Client: The target is a DUF1048 domain-containing protein from Actinomycetes: MTTEPTEPKSRYRQYLEMVTGPLEDKKRWRQYKARVKELPDNYHTAVEALERYLMHFGPTAQADSLLEMLEDLADLFEQSAADETPIREIVGQDPAEFAEAFLANYPGGSWIRRERERLSNAIDRVTGDTP
The starting nanobody, numbered sequentially along its chain, is: QVQLVESGGGSVQPGESLRLSCQASGRVIIYLEMAWYRQAPGKQRELVARISLAGVTEYGDSAWGRFTISRDNTRNTVYLQMTSLNVEDTAVYYCNGRGFVGRRGARLEDYWGRGTQVTVSS

Predicted complex (target, then binder):
């Protein structure tokens, strides 16, 4: 049996390490979840939906980067809730676009946007279309 | 460091059009709201137009029916299309963005450009 082959961490594996890993990461995760739970119900629901989306496409290299992103998300919604900013004004008409723009600010977070551009450019090139 | 840089200002005659652009750059994670303000000599700075991330717009009284604000979130740019300009539109036009800068001390903050001069004269 060999233990040398390693596979890149998946987003699910990174999530599991965050909840079962070193005490400090586990503490930050619990603190984040507690902050989100204290939001008004509609903001709480919105953050959980965004969290789920971001966890599929978010930074996968380190738990620290993922926690940083989630902590920033909580900061944004806590301040917006205190200001009574309507959720639609925070996320816009396309919450996936909001989430992807948010994600692009973190290491490894812009990959899906880059791949979308590559696909579009390749199709445009072979069809002779120009935007 | 956060920068908002206006362009497109200049001198025009009454009745003409101008398009202002504002390019946002720097460490802002997301701009929830972007706006144009203006300040004529001897007057207070006033809202010209505001646009949310959702595309919801608000116009000041002076811009009603003549100006259109729009934004391009992929280029982090906000525009002001001004038509039917008159001498009363002469002012310095400022770009404003309410942005969220992440990390320690993260807050929604207002950021301002340095302004671009628009002059309408016959």
């Amino acid at each position: 049996m060999t233990t040398e082959p390693t596979e890149p961490k998946s987003r699910y594996r990174q999530y599991l390490e965050m909840v079962t890993g070193p005490l400090e990461d586990k503490k930050r995760w619990r603190q984040y979840k507690a902050r989100v739970k204290e939001l008004p119900d509609n903001y709480h629901t919105a953050v959980e939906a965004l969290e789920r989306y971001l966890m599929h496409f978010g930074p996968t290299a380190q738990a620290d980067s993922l926690l940083e992103m989630l902590e920033d998300l909580a900061d944004l919604f806590e301040q917006s809730a205190a200001d009574e900013t309507p959720i639609r004004e925070i996320v816009g008409q396309d919450p996936a676009e909001f989430a992807e723009a948010f994600l692009a600010n973190y290491p490894g977070g812009s990959w899906i946007r880059r791949e979308r551009e590559r696909l579009s450019n390749a199709i445009d090139r072979v069809t002779g279309d120009t935007p | 460091q956060v920068q908002l840089v206006e362009s497109g200002g200049g001198s025009v005659q009454p009745g003409e059009s101008l398009r202002l652009s504002c390019q946002a750059s720097g460490r802002v994670i997301i701009y929830l709201e972007m706006a144009w303000y203006r300040q004529a000599p001897g007057k207070q700075r006033e809202l010209v137009a505001r646009i949310s991330l959702a595309g919801v717009t608000e116009y000041g009284d002076s811009a009603w029916g003549r100006f259109t604000i729009s934004r391009d979130n992929t280029r982090n740019t906000v525009y002001l299309q001004m038509t039917s300009l008159n001498v009363e539109d002469t002012a310095v036009y400022y770009c404003n963005g309410r942005g969220f800068v992440g990390r320690r001390g993260a807050r929604l903050e207002d950021y301002w450009g340095r302004g671009t001069q628009v002059t309408v004269s016959s």

Consultant: All structures and binding outcomes here come from computation, not experiment.

Client: Tell me whether swapping L to N at position 53 and F to L at position 100 gains or loses predicted affinity.

Consultant: It loses a great deal of predicted affinity. Originally, L53 in CDR2 rests against target F98, and F100 in CDR3 against target D72, D75 and L76. The mutant cannot be placed reliably, so neither swap can be singled out.

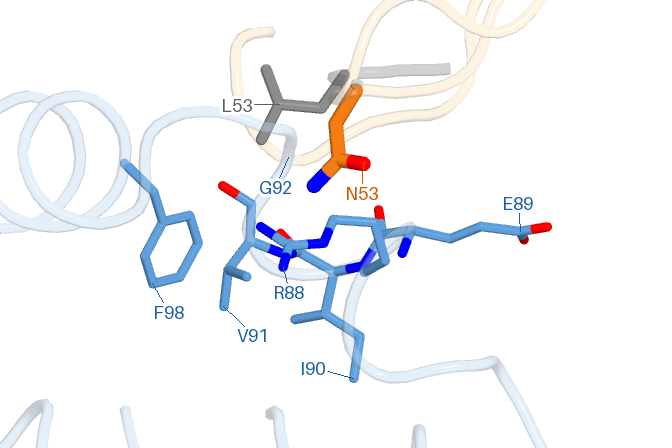
L to N at position 53, overlaid on the earlier pose near target I90 and F98, with the old side chain gray, the new orange and the target blue. Throughout, dashed lines are the polar contacts of just the one model drawn; the text goes by what most predictions agree on, which may be fewer bonds.

Client: Is a mutant with L to N at position 53 and V to T at position 56 stronger or weaker than the running best?

Consultant: Weaker, by prediction. V56 in CDR2 has no lasting contact to lose, while N53 replaces a hydrophobic partner for target F98. That may matter, but the mutant's position is too uncertain to tell.

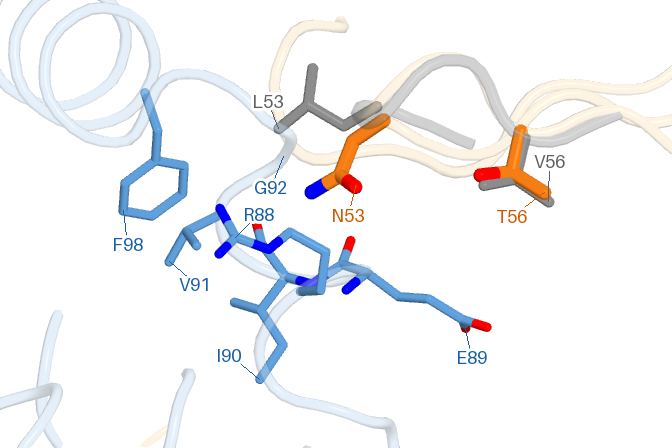
Swaps at positions 53 and 56, overlaid on the earlier pose near target E89 and F98.

Client: Assess the likely effect of Y to V at position 31, L to N at position 53 and F to L at position 100.

Consultant: A predicted gain, making this the running best. N53 trades packing against target F98 for a hydrogen bond to the target's I90 backbone. L100 keeps only target L76, and the binder's A106 backbone now bonds to target D75 and Q79. The first mutant differs only at position 31, so V31 in CDR1 makes the difference. Neither residue there holds a steady target contact, so I infer an indirect effect, perhaps on loop shape.

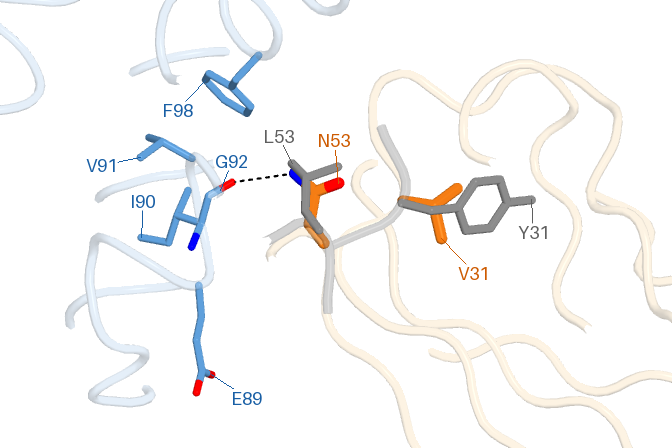
Swaps at positions 31 and 53, with target I90 and F98.

Client: Do S to T at position 52, R to V at position 104 and R to A at position 107 leave binding unchanged?

Consultant: No, predicted binding falls sharply, and no dependable pose emerges. S52 and R107 only graze target E89 and Q79, respectively. R104 lies against target E68 and bonds through its backbone to target D72. Despite the like charge of target R28 nearby, removing arginines plausibly hurts on this acidic surface.

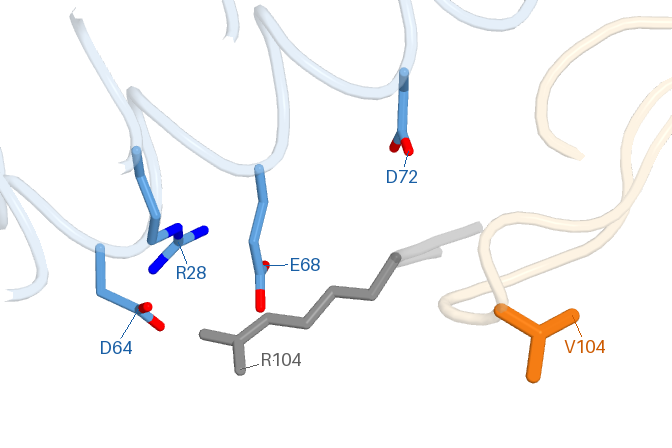
R to V at position 104, overlaid on the earlier pose near target R28, E68 and D72.

Client: Are V to R at position 28 and A to S at position 54 bad news for binding?

Consultant: Yes, very bad news in the prediction. The binder's V28 brushes target N105, and A54 sits against target G92. Both swaps add size and polarity, but without a trustworthy pose the cause stays open.

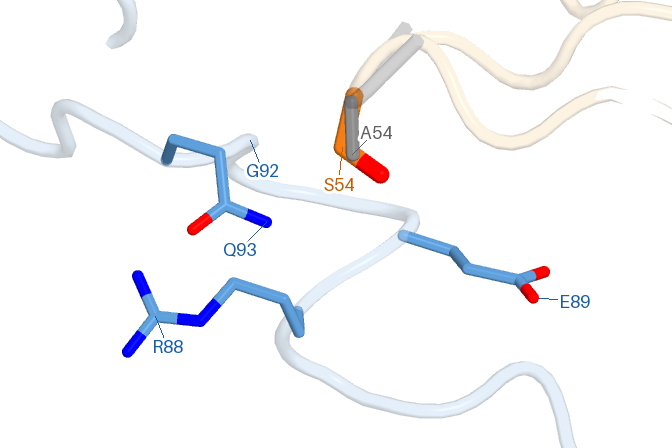
A to S at position 54, overlaid on the earlier pose near target E89 and G92.

Client: Is binding diminished by V to T at position 56 and G to N at position 105?

Consultant: No, it is predicted to be enhanced, and both swaps carry forward. Threonine resembles valine in shape but adds a hydroxyl, which bonds to target E89. In CDR3, G105 skims target D75, and N105 skims target D72 too. The binder's L32 also settles against target I90. T56 featured in an earlier loser, so context seems to matter.

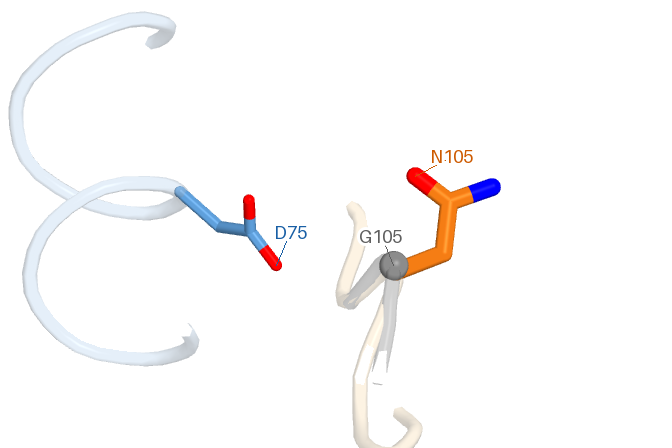
G to N at position 105, beside target D75.

Client: Tell me whether L to W at position 100 and N to F at position 105 gain or lose affinity.

Consultant: They lose heavily in the prediction, leaving the binding position unresolved. Tryptophan may be too bulky where L100 meets target L76, and phenylalanine offers no hydrogen bonding to the target aspartates beside the binder's N105.

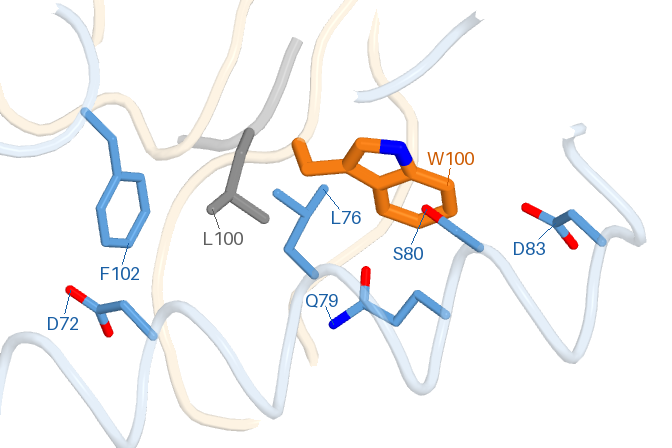
L to W at position 100, near target L76 and Q79.

Client: Is the mutant with I to H at position 30 and R to E at position 104 stronger or weaker?

Consultant: Much weaker, as modelled. I30 in CDR1 nestles against target F98, A101 and F102. H30 keeps F98, reaches target L76 and bonds to the target's I90 backbone. E104 abandons arginine's contacts with target E68 and D72 and its salt bridge to target D64. Repulsion from those acids is a reasonable suspect.

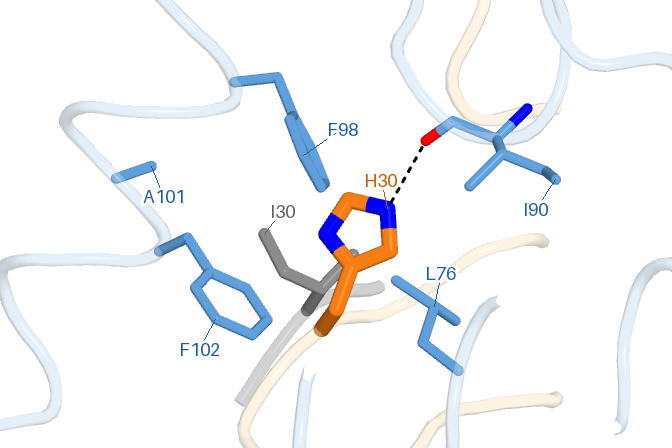
I to H at position 30, among target I90, F98 and F102.

Client: Assess the likely effect of S to N at position 52 and L to H at position 108.

Consultant: A large loss of affinity is expected. S52 hydrogen-bonds to target E89, which N52 scarcely reaches. L108 in CDR3 lies against target L76 and Q79, bonding to Q79 through its backbone, whereas H108 only skims target Q79 and D83. The salt bridge from the binder's R98 to target D83 also disappears, so both loops seem to loosen.

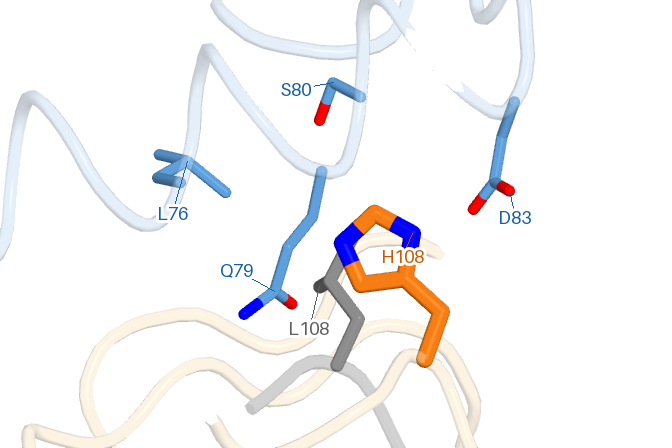
L to H at position 108, near target L76, Q79 and D83.

Client: Do R to Y at position 98, G to V at position 102 and A to S at position 106 leave binding unchanged?

Consultant: No, computed binding goes down. In CDR3, S106 adds hydrogen bonds to target D72 and D75, but V102 loses glycine's light touch on D72, and Y98 reduces the salt bridge with target D83 to a hydrogen bond. The binder's R104 also parts from target D64. The new bonds apparently cannot repay the lost charge pairs.

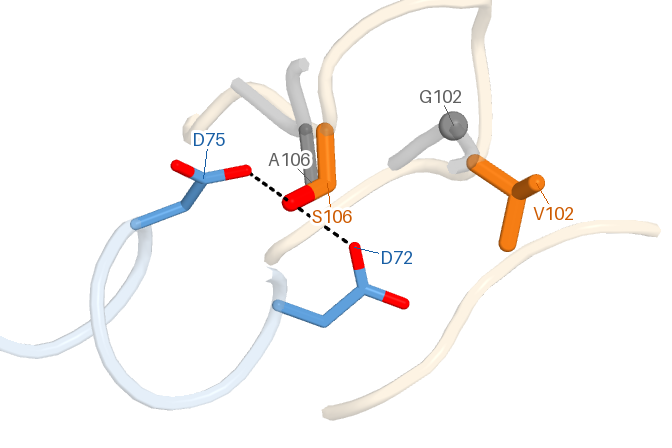
Swaps at positions 102 and 106, beside target D72 and D75.

Client: Are E to D at position 33 and M to W at position 34 bad news?

Consultant: No, they are predicted good news, and this becomes the running best. The contacts don't explain it. Neither original residue engages the target steadily, nor does W34, and D33 sits near the like charge of target E89. The binder's T56 even loses its bond to E89. An effect on the nanobody's own shape is possible.

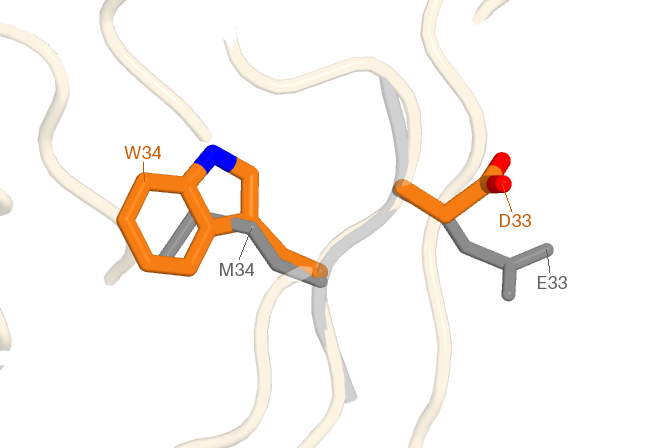
Swaps at positions 33 and 34, with no target residue close enough to draw.

Client: Is binding diminished by L to Y at position 32 and N to V at position 105?

Consultant: Yes, greatly in the prediction, with no settled pose. L32 in CDR1 fits against target L76 and I90, where tyrosine may be too large. The binder's N105 now bonds through its backbone to target D75, and branched valine might disfavor that backbone shape.

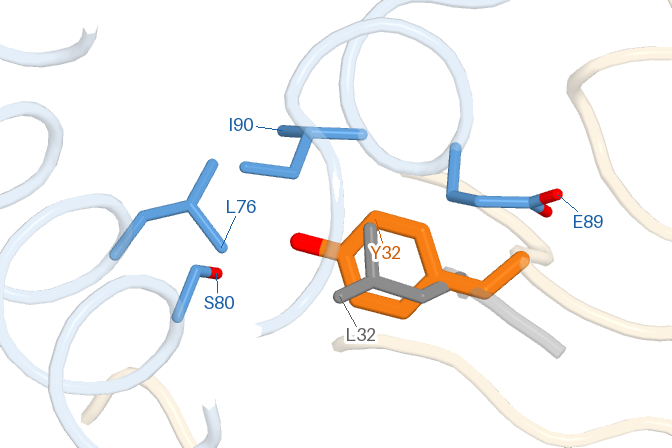
L to Y at position 32, near target L76 and I90.

Client: Tell me whether I to R at position 29 and N to L at position 53 gain or lose affinity.

Consultant: They lose much predicted affinity, and the binder shifts. I29 in CDR1 lies against target D72, F102 and N105, while R29 instead forms salt bridges with target D72 and D75. L53 exchanges the bond to target I90 for packing on target F98, A101 and F102. Attractive new contacts seem to cost the established fit, including the binder's L32 against target I90.

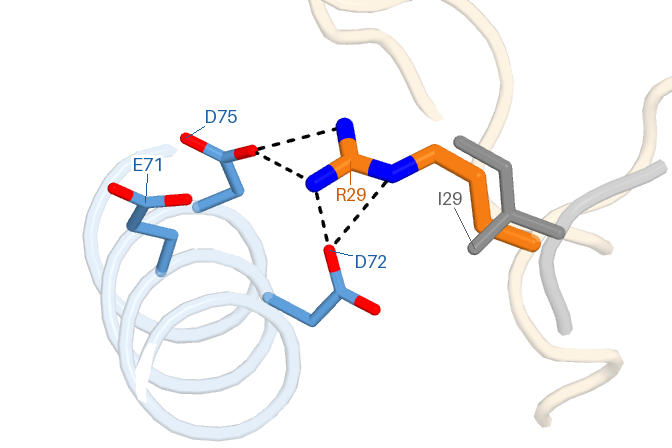
I to R at position 29 near target D72 and D75, with the old binder overlaid on the new pose.

Client: Is a mutant with N to D at position 53, N to I at position 105 and R to G at position 107 stronger or weaker?

Consultant: Far weaker by prediction, and its placement is uncertain. Unlike asparagine, D53 cannot donate a side-chain hydrogen bond to the target's I90 backbone. I105 puts a hydrophobe beside target D75, and G107 removes a positive charge near target Q79. Any of these could contribute.

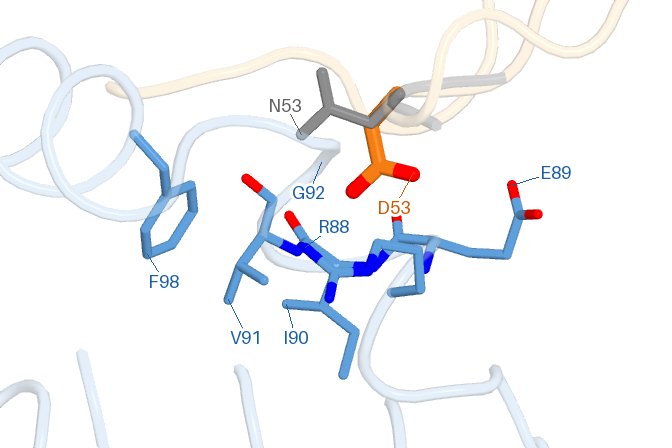
N to D at position 53, overlaid on the earlier pose near target E89 and I90.

Client: Assess the likely effect of I to D at position 30, R to K at position 98 and L to Y at position 108.

Consultant: A steep predicted loss, with no credible pose. D30 puts charge where isoleucine meets target F98. K98 stays positive but may not reproduce arginine's pairing with target D83, and Y108 adds bulk beside target Q79. The blame cannot be divided.

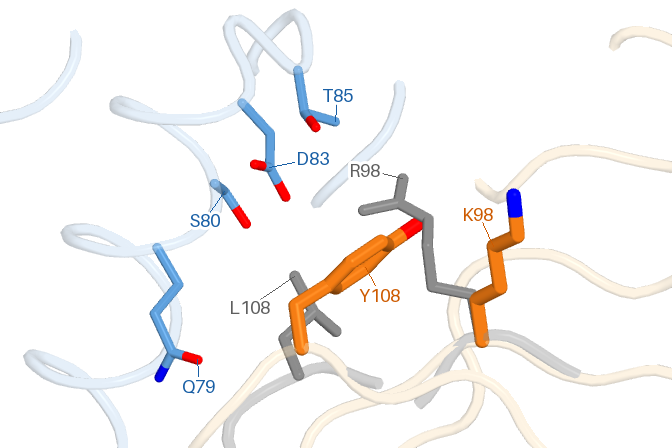
Swaps at positions 98 and 108, overlaid on the earlier pose near target Q79 and D83.

Client: Do V to M at position 28, L to I at position 32 and R to E at position 103 leave binding unchanged?

Consultant: No, modelled binding drops. M28 still grazes target N105, and I32 keeps target L76 and I90. R103 in CDR3 lies against target E68 and Y106 and bonds to the target's N105 backbone, whereas E103 only brushes target D72 and D75. Neighboring backbone bonds to those aspartates vanish, so I suspect the charge reversal.

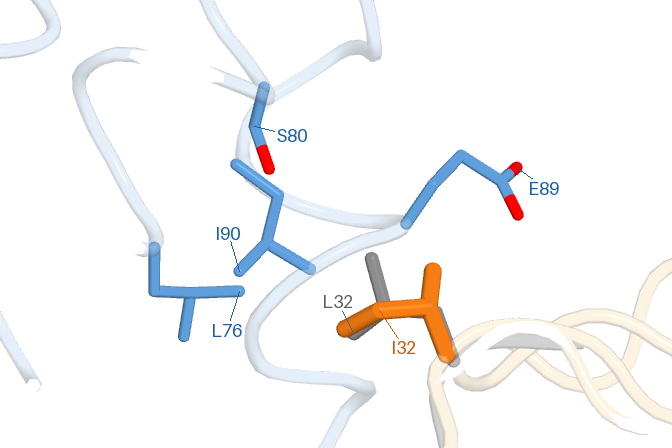
L to I at position 32, near target L76 and I90.

Client: Are I to M at position 30 and G to T at position 102 bad news?

Consultant: Yes, the predicted loss is large, though the contacts don't show why. M30 retains target F98 and adds target F102, while the binder's T102 skims target D72 just as glycine does. The loop may need glycine's flexibility, but that is conjecture.

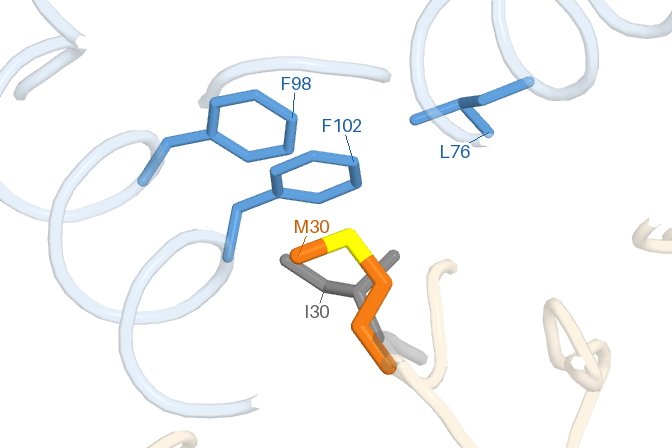
I to M at position 30, near target F98 and F102.

Client: Is binding diminished by N to L at position 53 and L to F at position 100?

Consultant: Yes, predicted binding is greatly diminished. L53 meets target V91 but gives up the bond to target I90, and the binder's L32 and S52 lose target I90 and E89, respectively. F100 adds target D72 and D75 to its contact with L76. That broader packing apparently cannot compensate.

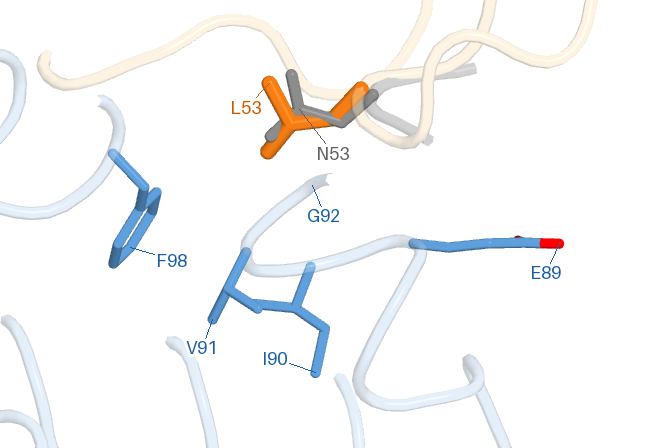
N to L at position 53, near target I90 and V91.

Client: Which design is best overall?

Consultant: The one carrying V31, D33, W34, N53, T56, L100 and N105. It is predicted to bind far better than the start, with moderate confidence in its interface: QVQLVESGGGSVQPGESLRLSCQASGRVIIVLDWAWYRQAPGKQRELVARISNAGTTEYGDSAWGRFTISRDNTRNTVYLQMTSLNVEDTAVYYCNGRGLVGRRNARLEDYWGRGTQVTVSS

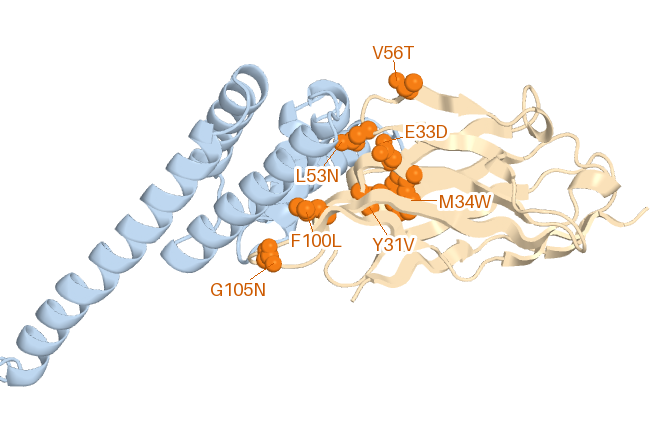
The final complex, with the target pale blue, the binder pale orange and the changed side chains as orange spheres.

Client: What does this target want from a binder?

Consultant: The predictions favor aliphatic side chains at binder positions 29, 30, 32 and 100, covering target F102, F98, I90 and L76. In CDR2, they favor small S52 bonding to target E89, compact A54 and, alongside V31, N53 donating to the target's I90 backbone. In CDR3, they favor arginines at 98, 103 and 104 facing target D83, E68 and E71, with the backbone from 104 through L108 bonding to target D72, D75 and Q79.

They disfavor acids at binder positions 103 and 104, aromatics at 32, 100 and 108, hydrophobes at 105, and replacing I30 or G102. Swaps come in groups, so these individual preferences remain inferences.